# Antibody variants against a Massilia VbhA domain protein

The target is the antitoxin VbhA domain-containing protein from unclassified Massilia.

Target sequence (residues cited without a prefix): MKLTEAERLRHVLQMQANFALEGLVPDQTDLKMQADYVLGHVSLRDMLSYAYAYAAAAKANEIDTLRRA

Starting antibody Fv (heavy chain H:, light chain L:, each numbered sequentially): VH: EVQLQQPGPVLVKPGPSVKISCKASGFTFTDYLIHWVKQSHGKSLEWIGLVDPKGGLTYYNQQFKGKATLTVDTSSSTAYMDLNSLTSEDSAVYYCTRLSVSEGGFSVWGTGTTVTVSS VL: QIVLTQSPALMAASPGEKVTITCSVSSSVSSLALHWYQQKSETSPKPWIYGASKLASGVPVRFSGSGSGTSYSLTISSMEAEDAATYYCQQAYFFPYTFGGGTKLEIK

All structures and shifts in binding described here are computed predictions, not measurements.

## The CDR3 loops and CDR-L1

The first mutant, L:Phe95Ala, is predicted to bind more weakly than the starting design. In CDR-L3, L:Phe95 rests against the target's helical Leu9 and Leu13, and with alanine the complex has no reliable pose. A methyl group probably cannot cover these leucines as the ring does. The starting design remains the current lead.

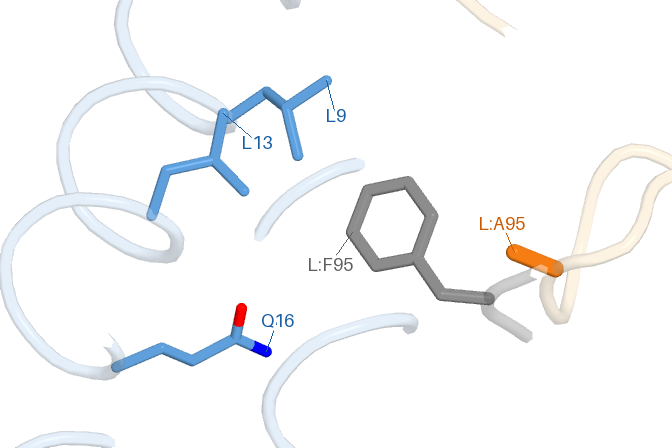
L:Phe95Ala near Leu9, Leu13 and Gln16, with the old side chain gray, the new one orange and target residues blue. In every panel, a dashed line is a polar contact in that particular model; the discussion ignores those that don't recur across predictions.

With H:Ser100His in CDR-H3, predicted affinity falls. The serine has no steady contact with the target, and the mutant's placement is uncertain, so the contacts do not explain the loss.

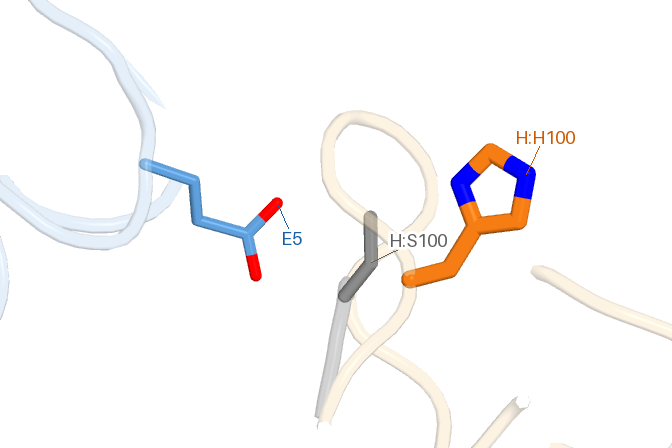
H:Ser100His laid onto the earlier pose, beside target Glu5.

L:Ser30Asp, in CDR-L1, comes out behind in the prediction. The serine only grazes Leu39 and His41, and the mutant finds no dependable fit. A charge may be poorly accommodated at this spot beside a leucine.

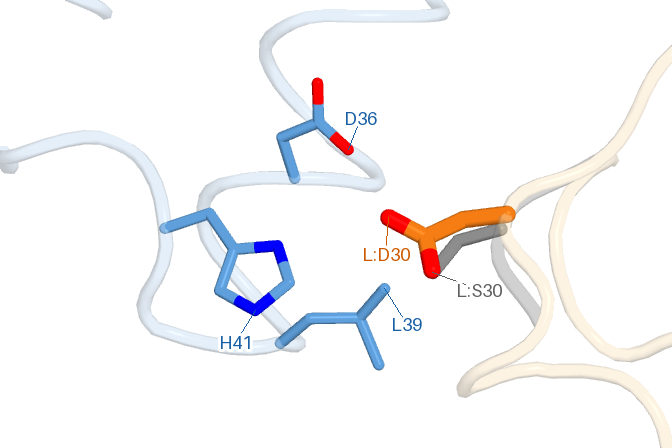
L:Ser30Asp on the earlier pose, with target Asp36, Leu39 and His41.

## Heavy-chain loops and CDR-L3 along the helices

Pairing H:Leu50Phe with L:Phe94Val has a negative predicted effect. In the current lead, H:Leu50 of CDR-H2 touches Leu13, while L:Phe94 of CDR-L3 lies against Leu31 and Lys32. The mutant cannot be placed with confidence. Crowding at the first site or lost coverage at the second could be responsible.

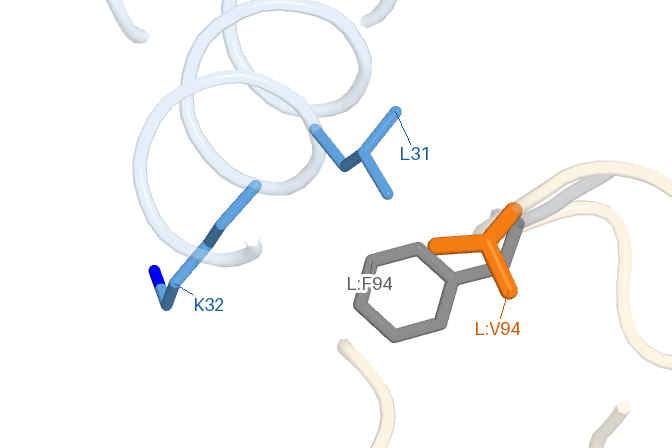
L:Phe94Val overlaid on the earlier pose, near target Leu31 and Lys32.

H:Asp31Tyr together with H:Leu50Thr is predicted to be harmful. H:Asp31 in CDR-H1 only brushes Ala6 and Arg10, whereas H:Leu50 makes a nonpolar contact with Leu13. No clear binding mode emerges. Both mutants that replace H:Leu50 lose ground, but each carries a second change, so neither isolates its role.

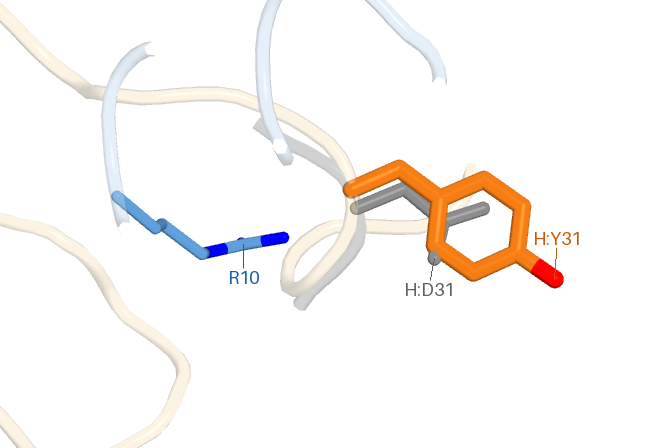
H:Asp31Tyr on the earlier pose, next to target Arg10.

Predicted affinity falls with L:Tyr93Arg. This CDR-L3 tyrosine lies across Ala35, Asp36 and Leu39 and hydrogen-bonds to Asp36. Arginine could in principle pair with that aspartate, yet the mutant has no settled pose. A flexible, charged chain seems a poor substitute for the flat ring.

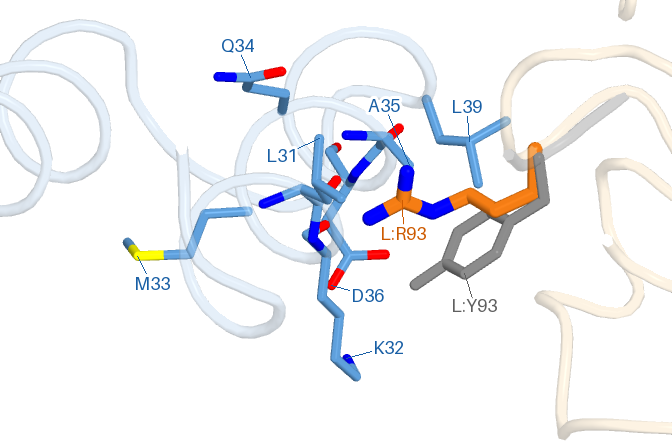
L:Tyr93Arg laid onto the earlier pose, among target residues including Ala35, Asp36 and Leu39.

The CDR-H2 mutant H:Leu57Ile is predicted to bind more weakly. The leucine leans on Leu13, while the isoleucine's contacts cannot be assigned reliably. Both are hydrophobic and equal in size, so branching nearer the backbone may be the difficulty.

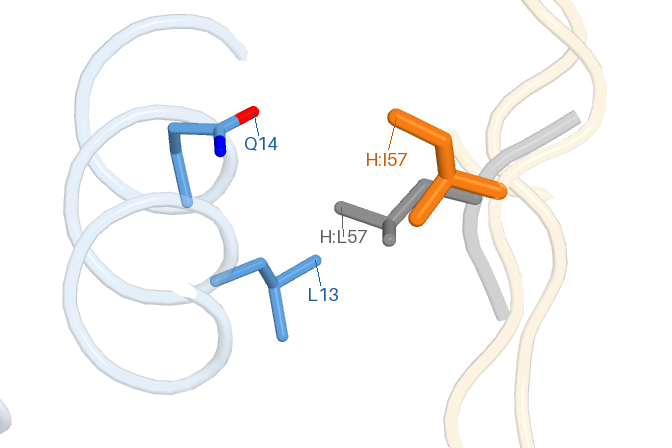
H:Leu57Ile on the earlier pose, with target Leu13 and Gln14.

For H:Leu33Pro in CDR-H1, the predicted effect is negative. The leucine sits against Leu9 and Arg10, and with proline the arrangement of the complex becomes uncertain. Proline has less reach and restricts the backbone, either of which could disturb this contact.

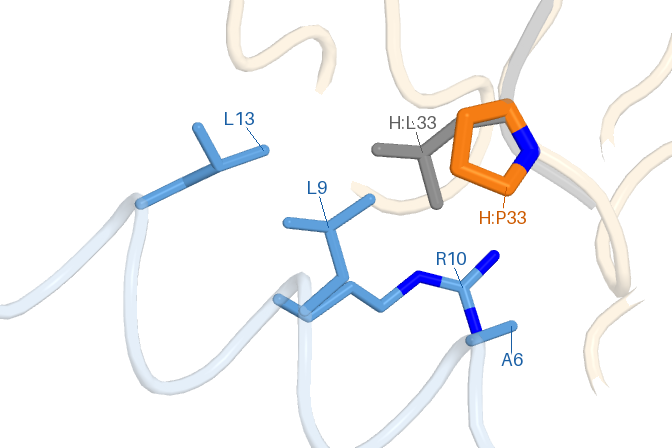
H:Leu33Pro overlaid on the earlier pose, facing target Ala6, Leu9, Arg10 and Leu13.

L:Tyr93Leu comes out behind the current lead in the prediction. Leucine is nonpolar enough to suit Ala35 and Leu39, but lacks both the ring and the hydroxyl that bonds to Asp36. No trustworthy pose results, suggesting that hydrophobicity alone is insufficient.

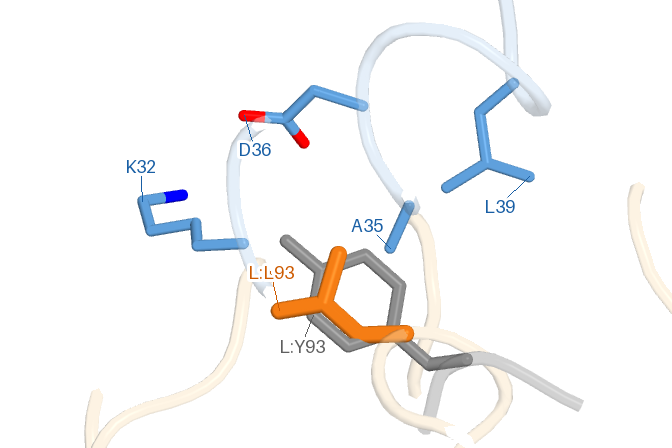
L:Tyr93Leu with target Lys32, Ala35, Asp36 and Leu39.

L:Tyr93Phe is predicted to be harmful as well. Only the hydroxyl is removed, yet the binding mode is again unresolved. Taken with the arginine and leucine mutants, this suggests that the site favors a ring holding a hydrogen-bond donor toward Asp36.

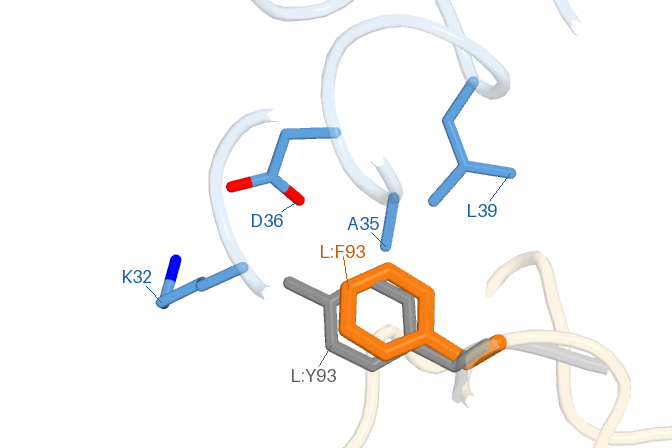
L:Tyr93Phe on the earlier pose, beside target Lys32, Ala35, Asp36 and Leu39.

## CDR-L1 beside His41

With L:Leu32Glu, predicted affinity rises sharply. The leucine touches Leu39 and the loop residue His41. Glutamate keeps both contacts and adds a hydrogen bond to His41, while elsewhere H:Leu57 loses contact with Leu13. The methylene groups probably preserve some packing as the carboxylate gives the histidine a polar partner. This mutant becomes the current lead.

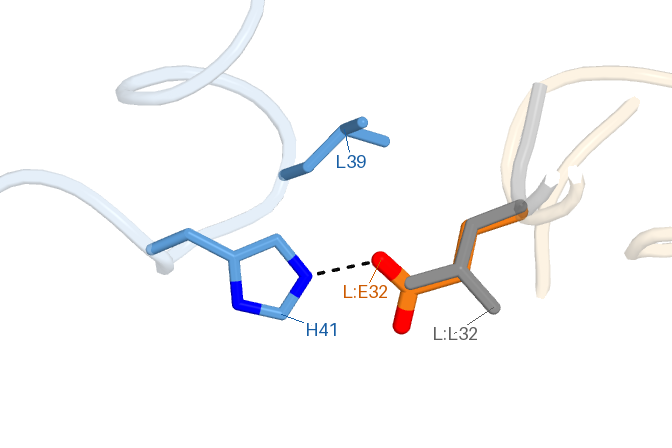
L:Leu32Glu next to target Leu39 and His41.

## CDR-H1 and CDR-H2

Adding H:Leu33Phe and H:Gly55Thr gives a mutant that is predicted to bind more tightly. In the current lead H:Leu33 touches Leu9 and Leu13, and the larger phenylalanine also reaches Ala6 and Arg10. H:Thr55 meets Arg10, where glycine has no steady contact.

Elsewhere, H:Val101 gains contact with Glu5, while H:Leu50 no longer rests on Leu13, nor H:Asp52 on Arg10. Fuller coverage of the helix plausibly explains the gain, though neither change can be credited alone. Both are carried forward.

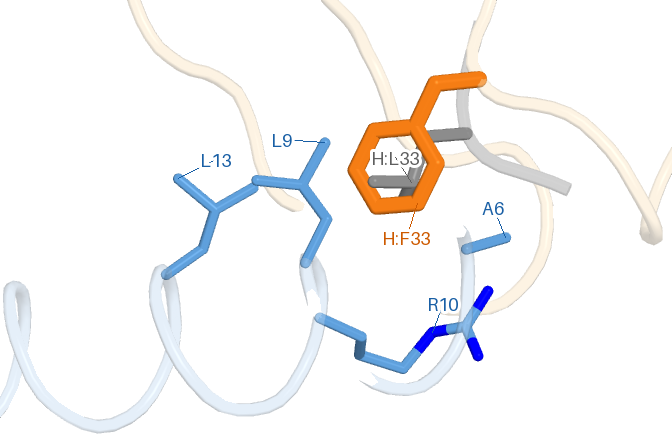
H:Leu33Phe with target Ala6, Leu9, Arg10 and Leu13.

H:Phe29Ile comes out far behind this new lead in the prediction. The CDR-H1 phenylalanine has no steady target contact, so lost contacts cannot explain why the mutant lacks a credible pose. A ring here commonly points into the antibody and may support the loop carrying H:Phe33.

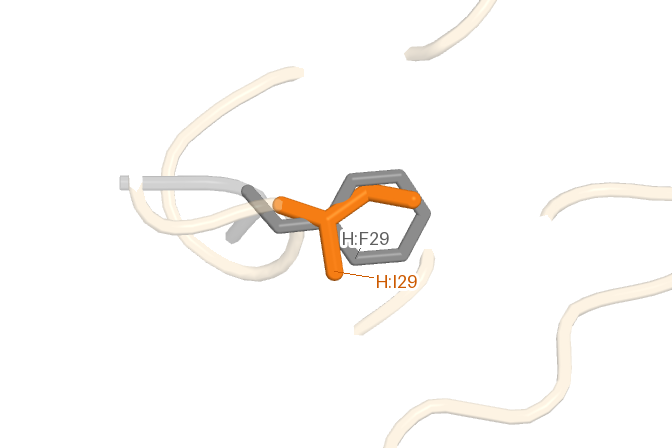
H:Phe29Ile on the earlier pose, with no target residue close enough to draw.

## The light chain around Leu39

The reversion L:Glu32Leu has a strongly negative predicted effect. Leucine still touches His41, but the hydrogen bond disappears and the pose shifts. The exchange now favors glutamate in both directions and in two heavy-chain backgrounds, supporting the inference that this bond helps position the antibody. L:Glu32 stays.

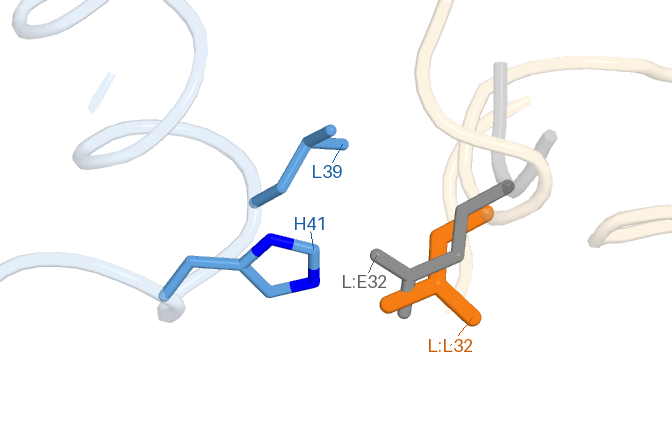
L:Glu32Leu beside target Leu39 and His41.

When L:Ser30Lys is combined with L:Tyr93Leu, predicted affinity falls steeply. The serine only skims Leu39, whereas the tyrosine still covers Ala35, Asp36 and Leu39 and bonds to Asp36. The mutant's own contacts are uncertain. L:Tyr93Leu is unfavorable alone in the starting design and probably contributes here, but the lysine's share is unknown. Neither change is kept.

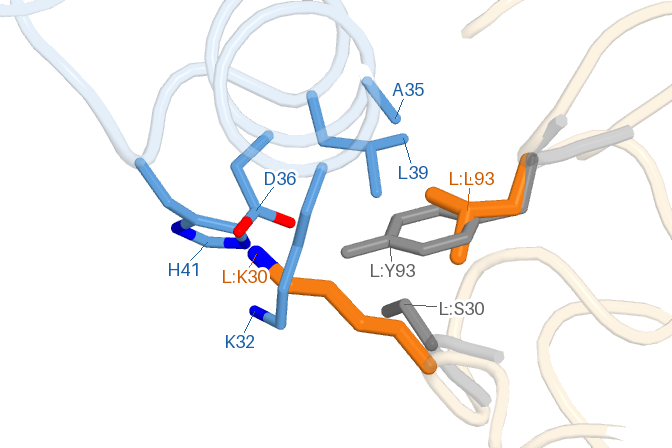
L:Tyr93Leu and L:Ser30Lys laid onto the earlier pose, near target Ala35, Asp36, Leu39 and His41.

## CDR-H3 and Glu5

H:Phe106Asn is predicted to be helpful. Neither side chain makes steady contact with the target, but other parts of the loop gain contacts. H:Val101 reaches Val38, and H:Ser102 forms backbone and side-chain hydrogen bonds with Glu5. Replacing the bulky ring may let CDR-H3 settle differently against the target. This mutant takes over as the current lead.

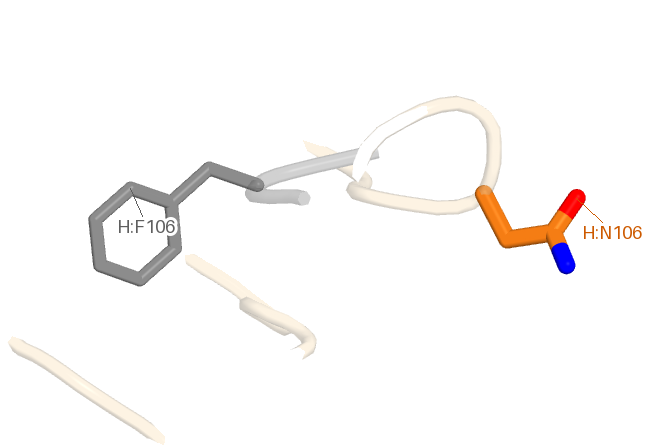
H:Phe106Asn with the old binder laid onto the new pose and no target residue near enough to draw.

H:Ser102Leu is predicted to be harmless, leaving affinity about level. Leucine keeps the backbone hydrogen bond to Glu5, gives up the side-chain one and touches Leu39. Meanwhile H:Ser100 loses a hydrogen bond it makes to Glu5 in the current lead, and H:Val101 leaves Val38. The new nonpolar contact may roughly offset these losses. The change is not carried forward.

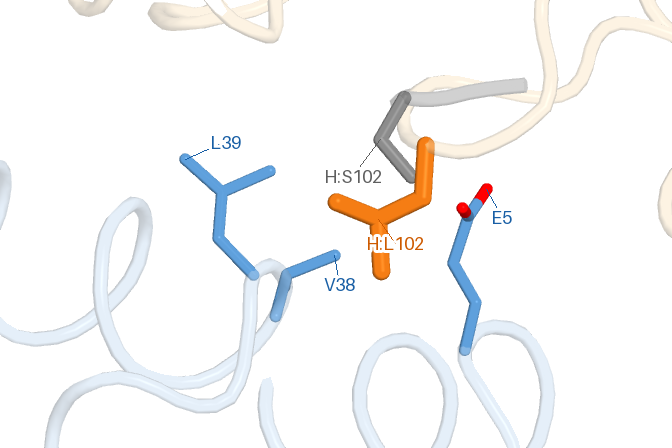
H:Ser102Leu among target Glu5, Val38 and Leu39.

## The whole interface

The best design carries L:Leu32Glu, H:Leu33Phe, H:Gly55Thr and H:Phe106Asn. It is predicted to bind far more tightly than the starting antibody, and its interface is modelled with confidence.

Final sequence: VH: EVQLQQPGPVLVKPGPSVKISCKASGFTFTDYFIHWVKQSHGKSLEWIGLVDPKTGLTYYNQQFKGKATLTVDTSSSTAYMDLNSLTSEDSAVYYCTRLSVSEGGNSVWGTGTTVTVSS VL: QIVLTQSPALMAASPGEKVTITCSVSSSVSSEALHWYQQKSETSPKPWIYGASKLASGVPVRFSGSGSGTSYSLTISSMEAEDAATYYCQQAYFFPYTFGGGTKLEIK

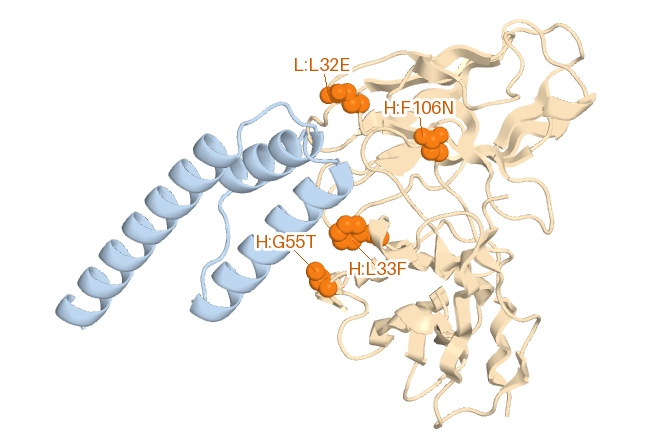
The final complex, with the target pale blue, the binder pale orange and side chains that differ from the start as orange spheres.

The predictions favor aromatic side chains over the target's helical leucines: H:Phe33 and L:Phe95 on Leu9 and Leu13, H:Tyr59 on Leu13, and L:Phe94 on Leu31. Around Arg10, the best design offers a salt bridge from H:Asp52 and packing from H:Thr55. H:Lys54 puts a like charge nearby, but it is untested, as are H:Asp52 and H:Tyr59.

They also favor specific polar partners. The clearest are L:Glu32 for His41 and L:Tyr93 for Asp36. CDR-H3 hydrogen-bonds to Glu5 through H:Ser100, H:Ser102 and a backbone bond at H:Val101, apparently aided indirectly by H:Asn106. Leucine is tolerated in place of H:Ser102.

The predictions argue against replacing L:Tyr93, even with phenylalanine, returning L:Glu32 to leucine, trimming L:Phe95 to alanine, or putting proline at heavy-chain position 33. They also disfavor H:Leu57Ile, H:Ser100His, L:Ser30Asp and H:Phe29Ile, so neither a conservative change nor a position with little target contact should be assumed safe.